# An antibody Fv against a bacterial DUF4864 protein

The target, a DUF4864 domain-containing protein: MTCTPLPTTTASTGVKCRSAVALFVALGFTAAPVAMPTDAHAAREAHIEAEQKAASVAHHDLVAIQQVIREQMAAFSADDAQAAFKYATPMVQKRFGNADKFFAMVKTGYAPLYRARMVSFHLAKPDRGNEDAIIQSVIIQGPTGLLVNALYRMVRMDGGEWRIAGCVLRQSEEMAL

The starting Fv: VH: QVQLVQSGAEVKKPGSSVKVSCKASGGSLIDIDISWVRQAPGQGLEWMGWIDPFFNLENYAQKFQGRVIITADESSNTAYMELNSLKSEDTAVYYCAKFNNPGGGPFVSLEEGALDIWGQGTMVTVSS VL: DIVLTQTPLSLPVSLGDQASISCRSSQSVLDFNGINVLHWYLQKPGQSPKLLIYKASNRASGVPDRFSGSGSGTDFTLKISRVEAEDLGVYFCSQSLSSGSHTFGAGTKLELK

Modelled complex:
Amino acid sequence: MTCTPLPTTTASTGVKCRSAVALFVALGFTAAPVAMPTDAHAAREAHIEAEQKAASVAHHDLVAIQQVIREQMAAFSADDAQAAFKYATPMVQKRFGNADKFFAMVKTGYAPLYRARMVSFHLAKPDRGNEDAIIQSVIIQGPTGLLVNALYRMVRMDGGEWRIAGCVLRQSEEMAL
Amino acid sequence: QVQLVQSGAEVKKPGSSVKVSCKASGGSLIDIDISWVRQAPGQGLEWMGWIDPFFNLENYAQKFQGRVIITADESSNTAYMELNSLKSEDTAVYYCAKFNNPGGGPFVSLEEGALDIWGQGTMVTVSS
Amino acid sequence: DIVLTQTPLSLPVSLGDQASISCRSSQSVLDFNGINVLHWYLQKPGQSPKLLIYKASNRASGVPDRFSGSGSGTDFTLKISRVEAEDLGVYFCSQSLSSGSHTFGAGTKLELK
């Protein structure tokens, strides 16, 4: 077993206990959590807090990323293969060769994306610490009503725009709404 | 056409670890989802887990959680499966196999894939 | 976990016979694309498994048309219209639906009488 401890890069100088204490409003759990039995508990919470902070994505990037995903899905619903294809990275575009091949693949392998009923954006984080490559989690309700989880790999282009480098779908686990 | 070549047979003592390699050729590992499957002598096939290097995702069968680590090294085009705390019942042939996914890499459905290209297998024998 | 039950576990045949192997899933293997993600493999002695049929009914490249797969949901069948010597070995069904689990049937040994 070889764990590659990313903590060395994340745990260095940036770890502070106090910053996301808003979560610990849950720590306002009660005075009891404040009186936790050991320093190890406090250190663990500080580490978790720092990791969450380091994994965050700037709000303006989230807005841009989510807009790209919504616009591509709108293009699928409009049967506009060319418009949908423009949101893919040049590498994906080269791989498929043309928009019609790309759109045909989406209809057969990504059926929930074609005329989806609902889209809900969830956690987004940098891929392996790269702020120019964001993994955006999305819950999609397809046209039949079935829920799927999607992970979009979003890449920032040289001009600053975000494009879709890839998408994987998994059947959603049952969700309590 | 993608081909998968595995490392050679190994004999291990109980409590030790083994790391089996699976080198891909005819395609880039970043675009290849790899599953690991084992077969104890005279027994059926048992799925252990998979890795998707493009999305940096892995998943393990519940039986192997905590003992198996599946990794990919894109620079050497090689996937690895490491199994820790070996027991005699871990004696088996270990296979790596490639998913037959539409689109490959960037656009995959993890549920659709069949295993279309298999490595030759690596015998791991665990004995005192 | 999805359990796949193959019957029979041993299938003695004469060359030229028709053979039929059943795979039953404990729950539907229909995925979000409307596809039955149930596959068939042949393992000959001393060899790695080879894909025969994917997504219930599609023959893999190089697989003769005497092999056919059918079924949906929970009940699947592999048929061999005329068994040849190179068809002998162990047949496994497999499902790939659950993102947390891929499972195999126990196998059916196709062997000469």
């Amino acid at each position: 077993m070889t764990c590659t401890p990313l903590p060395t890069t994340t745990a260095s100088t940036g770890v502070k206990c106090r910053s996301a204490v808003a979560l610990f409003v849950a720590l306002g759990f009660t005075a009891a959590p404040v009186a936790m039995p050991t320093d190890a508990h406090a250190a663990r919470e500080a580490h978790i807090e720092a990791e969450q902070k380091a994994a965050s994505v700037a709000h303006h990037d989230l807005v841009a990323i989510q807009q790209v995903i919504r616009e591509q899905m709108a293009a699928f619903s409009a049967d506009d293969a060319q418009a949908a294809f423009k949101y893919a990275t040049p590498m994906v575009q080269k791989r498929f060769g043309n928009a019609d091949k790309f759109f045909a693949m989406v209809k057969t392998g990504y059926a929930p994306l074609y005329r989806a009923r609902m889209v809900s954006f969830h956690l987004a984080k940098p891929d392996r610490g790269n702020e120019d490559a964001i993994i955006q989690s999305v819950i999609i309700q397809g046209p039949t009503g079935l829920l799927v989880n999607a992970l979009y790999r979003m890449v920032r282009m040289d001009g600053g725009e975000w494009r879709i480098a890839g998408c994987v779908l998994r059947q959603s686990e049952e969700m309590a709404l | 056409q993608v081909q998968l070549v595995q490392s050679g047979a190994e004999v291990k003592k109980p409590g030790s670890s083994v790391k089996v390699s699976c080198k891909a050729s005819g395609g880039s590992l970043i675009d290849i989802d790899i599953s690991w499957v084992r077969q104890a002598p005279g027994q059926g096939l048992e799925w252990m887990g998979w890795i998707d290097p493009f999305f940096n995702l892995e998943n393990y069968a519940q039986k192997f959680q905590g003992r198996v680590i599946i990794t990919a090294d894109e620079s050497s085009n090689t996937a690895y499966m490491e199994l820790n705390s070996l027991k005699s019942e871990d004696t088996a042939v270990y296979y790596c196999a490639k998913f037959n996914n539409p689109g490959g890499g960037p656009f995959v459905s993890l549920e659709e894939g069949a295993l279309d290209i298999w490595g030759q297998g690596t015998m791991v024998t665990v004995s005192s | 976990d999805i359990v796949l039950t193959q019957t029979p576990l041993s299938l003695p045949v004469s060359l030229g016979d028709q053979a039929s192997i059943s795979c039953r899933s404990s729950q539907s293997v229909l995925d979000f694309n409307g596809i039955n993600v149930l596959h068939w493999y042949l393992q000959k002695p001393g060899q790695s498994p080879k894909l025969l049929i994917y997504k219930a009914s599609n023959r893999a490249s190089g697989v003769p048309d005497r092999f056919s797969g059918s079924g949906s949901g929970t009940d699947f069948t592999l048929k061999i219209s005329r068994v040849e010597a190179e068809d002998l070995g162990v047949y496994f069904c497999s499902q790939s639906l659950s993102s947390g689990s891929h499972t195999f049937g126990a196998g059916t040994k196709l062997e000469l009488k």

The site combined a helical face (V92, R95, F96, F102, M105) with strands bearing L151, R153 and A165 through Q171. CDR-H3 lay between them, CDR-H2 covered the strands, and CDR-L1 reached toward P112.

All structures and binding effects here came from computation, not measurement. Numbering is sequential along each chain; binder residues are marked VH or VL, and unmarked residues are the target's.

## 1. VH position 55

The first mutation was F to Y at position 55, where the CDR-H2 ring packed against L151, R153 and G166 through V168. Computationally, the variant bound less well than the starting design, which remained the incumbent. Tyrosine hydrogen-bonded to the C167 backbone but left L151, and the pose shifted, breaking the salt bridge between VH D31 and R95. This largely hydrophobic patch probably accommodated the hydroxyl poorly.

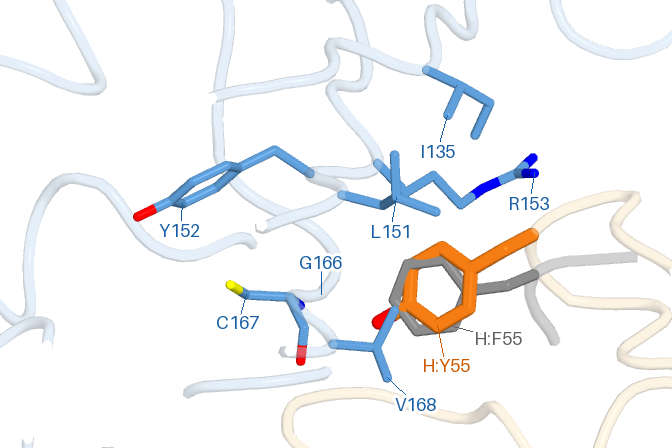
VH F to Y at position 55 near L151 and C167, with the old side chain gray, the new orange and target residues blue. In every panel, a dashed line is a polar contact in that particular model; a bond that most other predictions lack is treated as absent in the text.

## 2. VH positions 31, 55 and 109; VL position 97

Tyrosine at VH 55 returned alongside VH D to K at position 31, VH S to R at 109 and VL L to V at 97. The aspartate had paired with R95, while the serine and leucine only grazed the target. The predicted effect was strongly detrimental, and no reliable pose emerged. Lysine facing R95 could have replaced attraction with repulsion, though its contribution was not isolated.

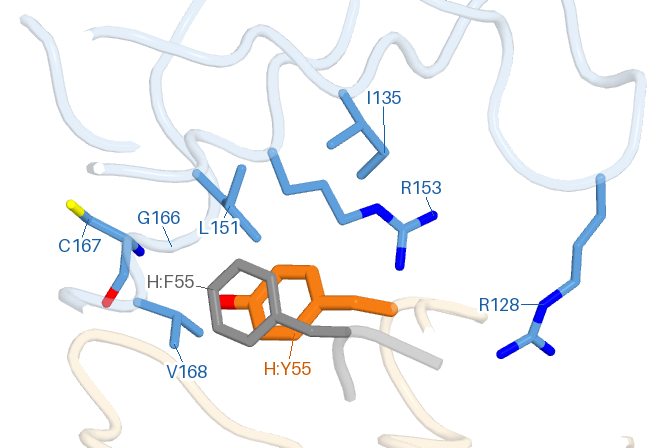
VH F to Y at position 55, with L151, R153 and V168.

## 3. VH position 54

Next came F to Y at position 54, whose ring rested on R153 and A165. This was expected to raise affinity, and the variant became the incumbent. Tyrosine kept the R153 packing and hydrogen-bonded to the A165 backbone, while its own backbone bonded to R128. The hydroxyl apparently found a partner without disturbing the pose.

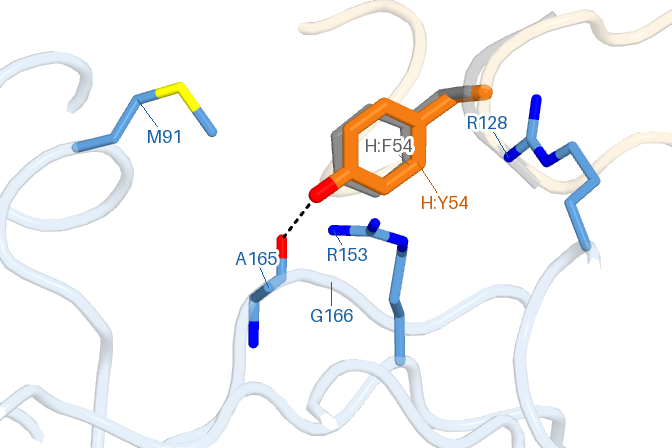
VH F to Y at position 54, with R128, R153 and A165.

## 4. VH position 106

In CDR-H3, P to F at position 106 replaced a proline that packed on R95 and made a backbone hydrogen bond with C167. The predicted advantage stayed with the incumbent. Phenylalanine kept both contacts and reached M91 and V92, but the VH D31 salt bridge disappeared. Proline's restraint on the loop may have mattered more than extra packing.

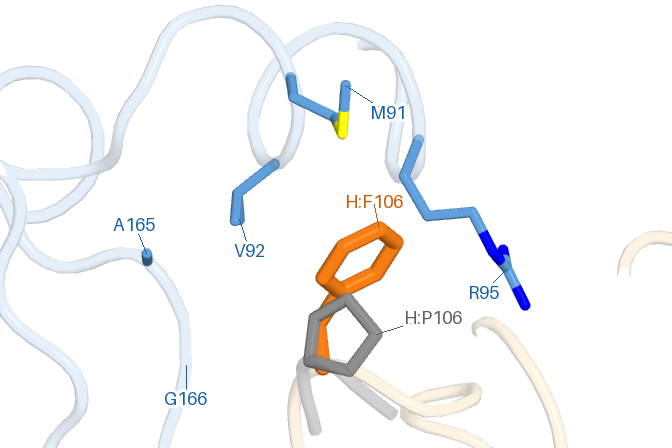
VH P to F at position 106, with M91, V92 and R95.

## 5. VH positions 31, 56, 107 and 110

This variant combined D to W at position 31, N to E at 56, F to E at 107 and L to F at 110. The original residues contacted, respectively, R95, R128, a hydrophobic pocket including V92, F96, F102, M105 and Y110, and V168. It was predicted to bind far less tightly.

The pose shifted, and VH W31 and VH F110 found no steady contact. VH E56 paired with R128 but sat near the like-charged D127, while VH E107 merely brushed R95. Emptying the pocket was plausibly the largest of several costs.

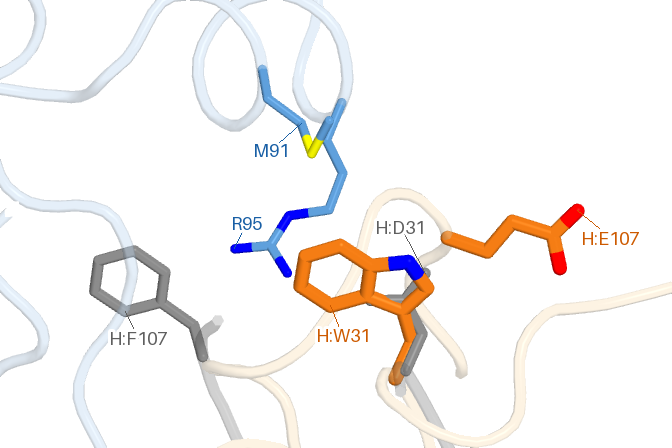
VH F to E at position 107 and D to W at 31 near M91 and R95, with the old binder laid onto the new pose.

## 6. VH position 103

The mutation G to F at position 103 added a side chain where CDR-H3 had offered only a backbone hydrogen bond to R95. It improved modelled binding and was carried forward. The bond survived, and the ring packed against F96, K101 and M105, probably covering nonpolar surface that glycine had left exposed.

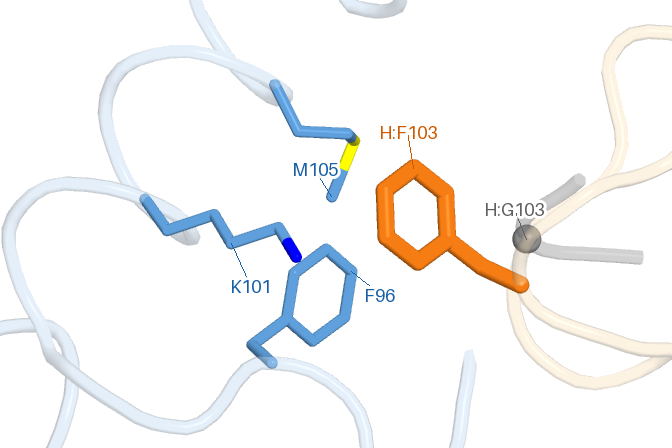
VH G to F at position 103, with F96, K101 and M105.

## 7. VH position 106

P to F at position 106 was tried on the new incumbent, whose proline still contacted R95 and C167. Computationally, it compared unfavorably. The ring again reached M91 and V92, but this time VL F32 and VL S99 lost contact with R170. Two setbacks with different collateral losses suggested that proline helped position the wider interface.

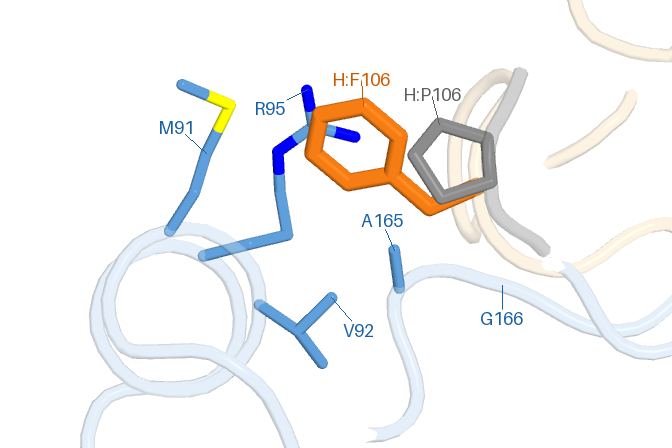
VH P to F at position 106, beside M91, V92 and R95.

## 8. VH position 54

Y to M at position 54 replaced the tyrosine that packed on R153 and hydrogen-bonded to A165. The computed effect on affinity was severely detrimental. Methionine kept the R153 packing and the backbone bond to R128, but lost the A165 bond. Together with variant 3, this argued for a rigid ring presenting a hydroxyl.

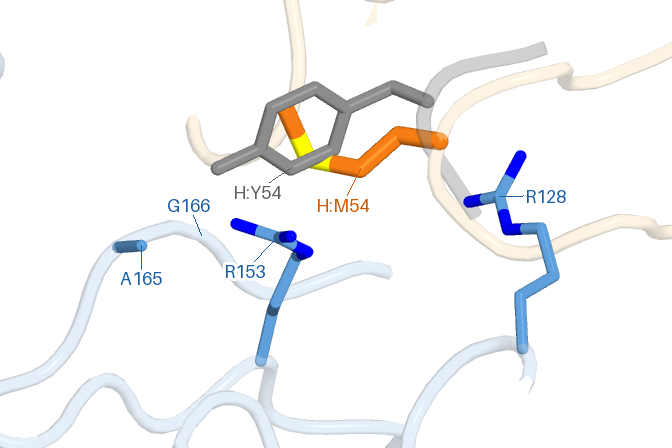
VH Y to M at position 54, with R153 and A165.

## 9. VH position 113

G to L at position 113 altered a CDR-H3 residue with no steady target contact. This was expected to lower affinity sharply. Leucine made no steady contact either, yet the pose shifted, separating VH L110 from V168 and VL S99 from R170. Direct contacts did not explain this; the loop may have needed glycine's small size or backbone freedom.

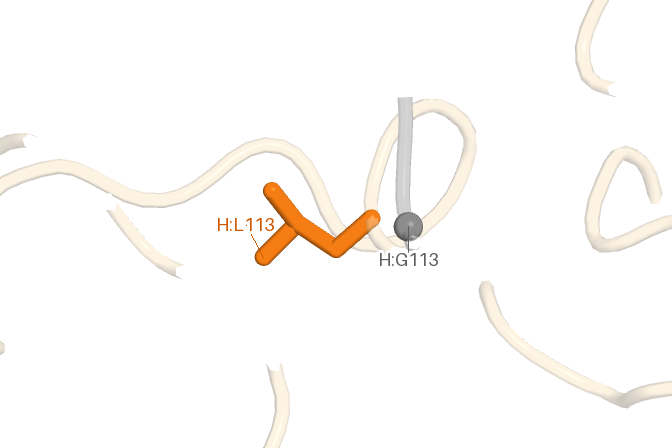
VH G to L at position 113, with no target residue close enough to draw.

## 10. VH positions 56, 57, 59 and 107

Here the mutations were N to W at position 56, L to K at 57, N to M at 59 and F to V at 107. VH N56 had grazed R128, VH L57 had packed on L151, VH N59 had lacked steady contact, and VH F107 had filled the pocket. The prediction heavily favored the incumbent, and the variant had no dependable pose. An underfilled pocket and a charge beside L151 were plausible but inseparable causes.

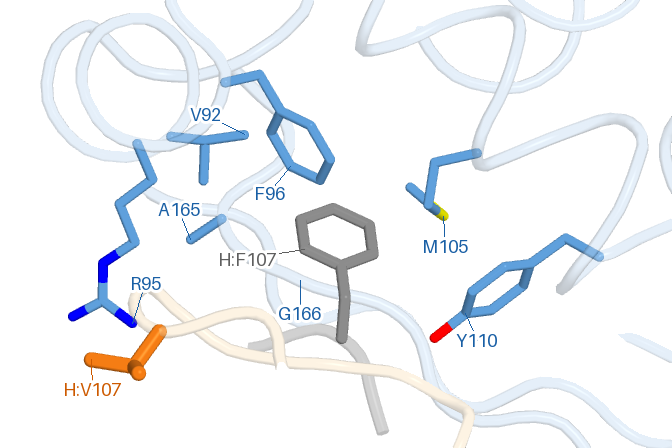
VH F to V at position 107 near V92, F96 and Y110, with the variant laid onto the earlier pose.

## 11. VH positions 103, 109 and 112; VL position 99

VH F to G at position 103 came with VH S to L at 109, VH E to S at 112 and VL S to R at 99. The phenylalanine had covered F96, K101 and M105, and VL S99 had hydrogen-bonded to R170; the others had no steady contact. Predicted binding was much weaker.

The pose shifted, both sets of contacts vanished, and VH L109 only skimmed Y110. Reversing variant 6 probably contributed, as might placing arginine near R170.

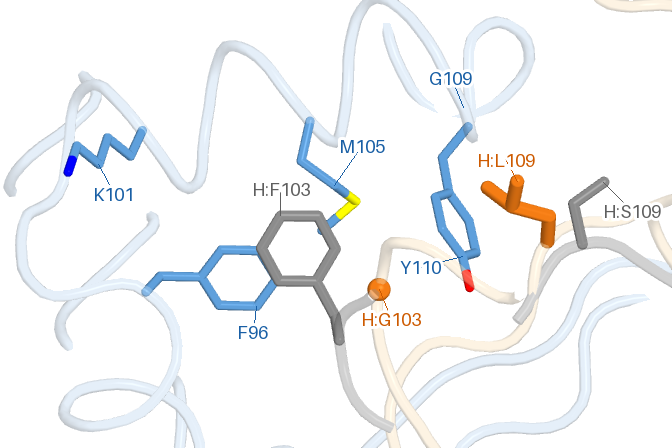
VH F to G at position 103 and S to L at 109, with F96, M105 and Y110.

## 12. VH positions 109 and 111; VL positions 96 and 98

This variant carried VH S to V at position 109, VH E to S at 111, VL S to T at 96 and VL S to N at 98. Only the glutamate had regularly touched the target, lightly, along L169 through Q171. Together they improved predicted binding, giving a new incumbent.

VH V109 packed on Y110 and L169, and VL N98 grazed Q171; the other two made no steady contact. CDR-H2 packing also grew, although VH F103 and VL S99 lost their hydrogen bonds. Valine's hydrophobic fit was an attractive explanation, but no variant isolated it.

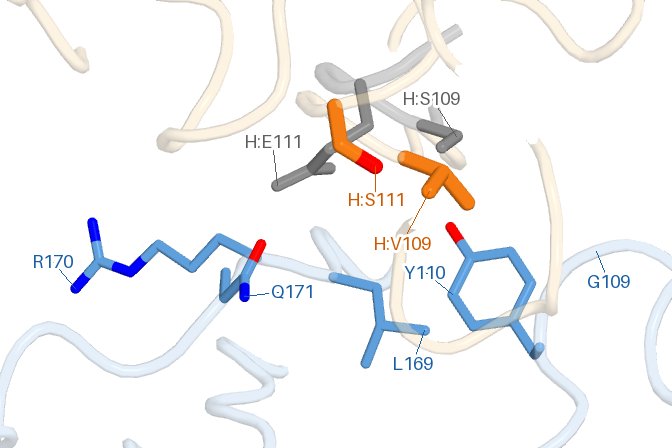
VH S to V at position 109 and E to S at 111, with Y110, L169 and Q171.

## 13. VH positions 54, 56 and 103; VL position 33

VH Y to F at position 54, N to G at 56 and F to G at 103 accompanied VL N to Q at 33. The VH residues had engaged A165, R128 and M105, respectively, and VL N33 had hydrogen-bonded to the G109 and A111 backbones. Computationally, the variant bound far worse.

The A165 bond and M105 packing disappeared, VH G56 scarcely reached R128, and the longer glutamine lost both of asparagine's bonds. These losses probably accumulated.

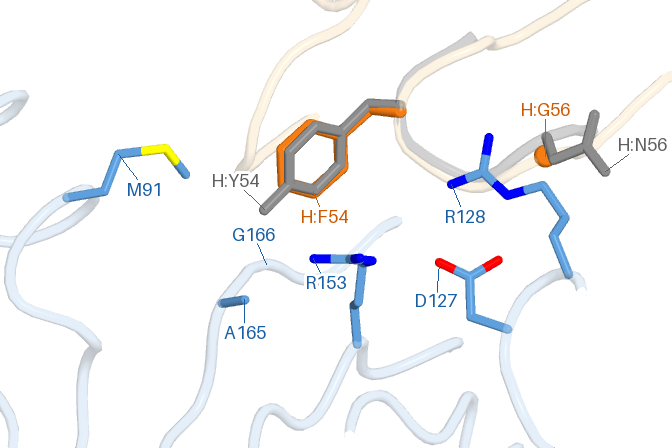
VH Y to F at position 54 and N to G at 56, with R128, R153 and A165.

## 14. VH position 57

L to S at position 57 replaced a CDR-H2 leucine lying against L151 and V168. The predicted effect was strongly detrimental. Serine made no steady contact, and hydrogen bonds gained elsewhere did not compensate. It was presumably too short and polar to cover this patch.

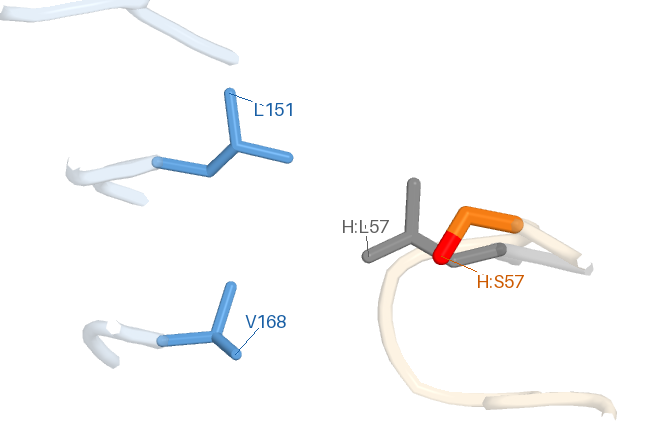
VH L to S at position 57, with L151 and V168.

## 15. VH positions 31 and 107; VL positions 32 and 98

VH D to S at position 31 and F to W at 107 were combined with VL F to I at 32 and N to D at 98. VH D31 had paired with R95, VH F107 had occupied the pocket, VL F32 had spanned P112, V148 and L169 through Q171, and VL N98 had grazed Q171. Affinity was expected to fall steeply, so the incumbent stood.

The salt bridge vanished, tryptophan stayed in the pocket but lost F96, and VL D98 had no steady contact. Isoleucine reached L146 but gave up P112, R170 and Q171. Any of these could have contributed.

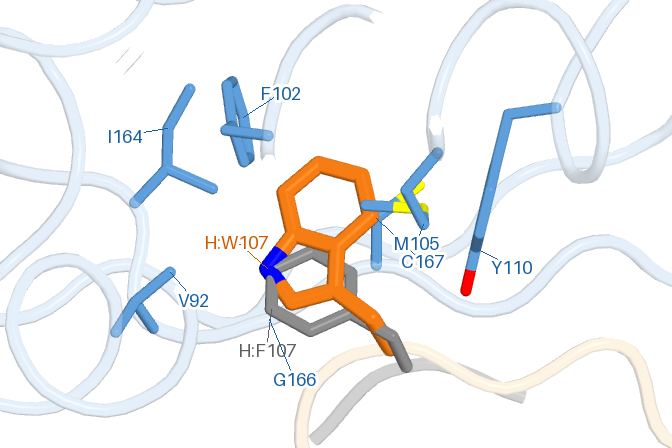
VH F to W at position 107, with V92, F102, M105 and Y110.

## What this target wants

Variant 12 was the best overall, with a confidently modelled interface and far stronger predicted binding than the start. It carried VH Y54, F103, V109 and S111, plus VL T96 and N98.

Its sequence: VH: QVQLVQSGAEVKKPGSSVKVSCKASGGSLIDIDISWVRQAPGQGLEWMGWIDPYFNLENYAQKFQGRVIITADESSNTAYMELNSLKSEDTAVYYCAKFNNPFGGPFVVLSEGALDIWGQGTMVTVSS VL: DIVLTQTPLSLPVSLGDQASISCRSSQSVLDFNGINVLHWYLQKPGQSPKLLIYKASNRASGVPDRFSGSGSGTDFTLKISRVEAEDLGVYFCSQTLNSGSHTFGAGTKLELK

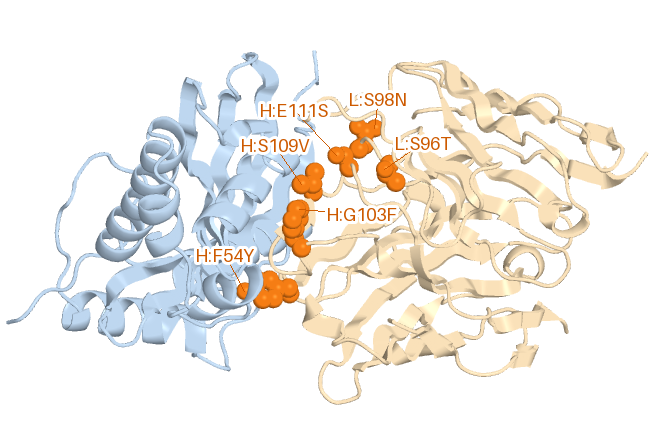
The final complex, with the target pale blue, the binder pale orange and changed side chains as orange spheres.

The predictions favored a hydrophobic CDR-H3, with VH F107 in the pocket, VH F103 against M105, and VH P106, V108 and L110 pairing their backbones with the target's C167–L169 strand. In CDR-H2, they favored tyrosine at VH 54 for the A165 backbone, and nonpolar VH F55 and L57 over L151 and V168. VH D31 opposite R95, VH V109 on Y110, the ring of VL F32 and the short amide of VL N33 completed the site, though these, like VH F107, were only changed in combinations.

The predictions argued against polar substitutions at VH 55 and 57, methionine at VH 54, and bulky replacements for VH P106 or G113, even where a larger side chain added contacts.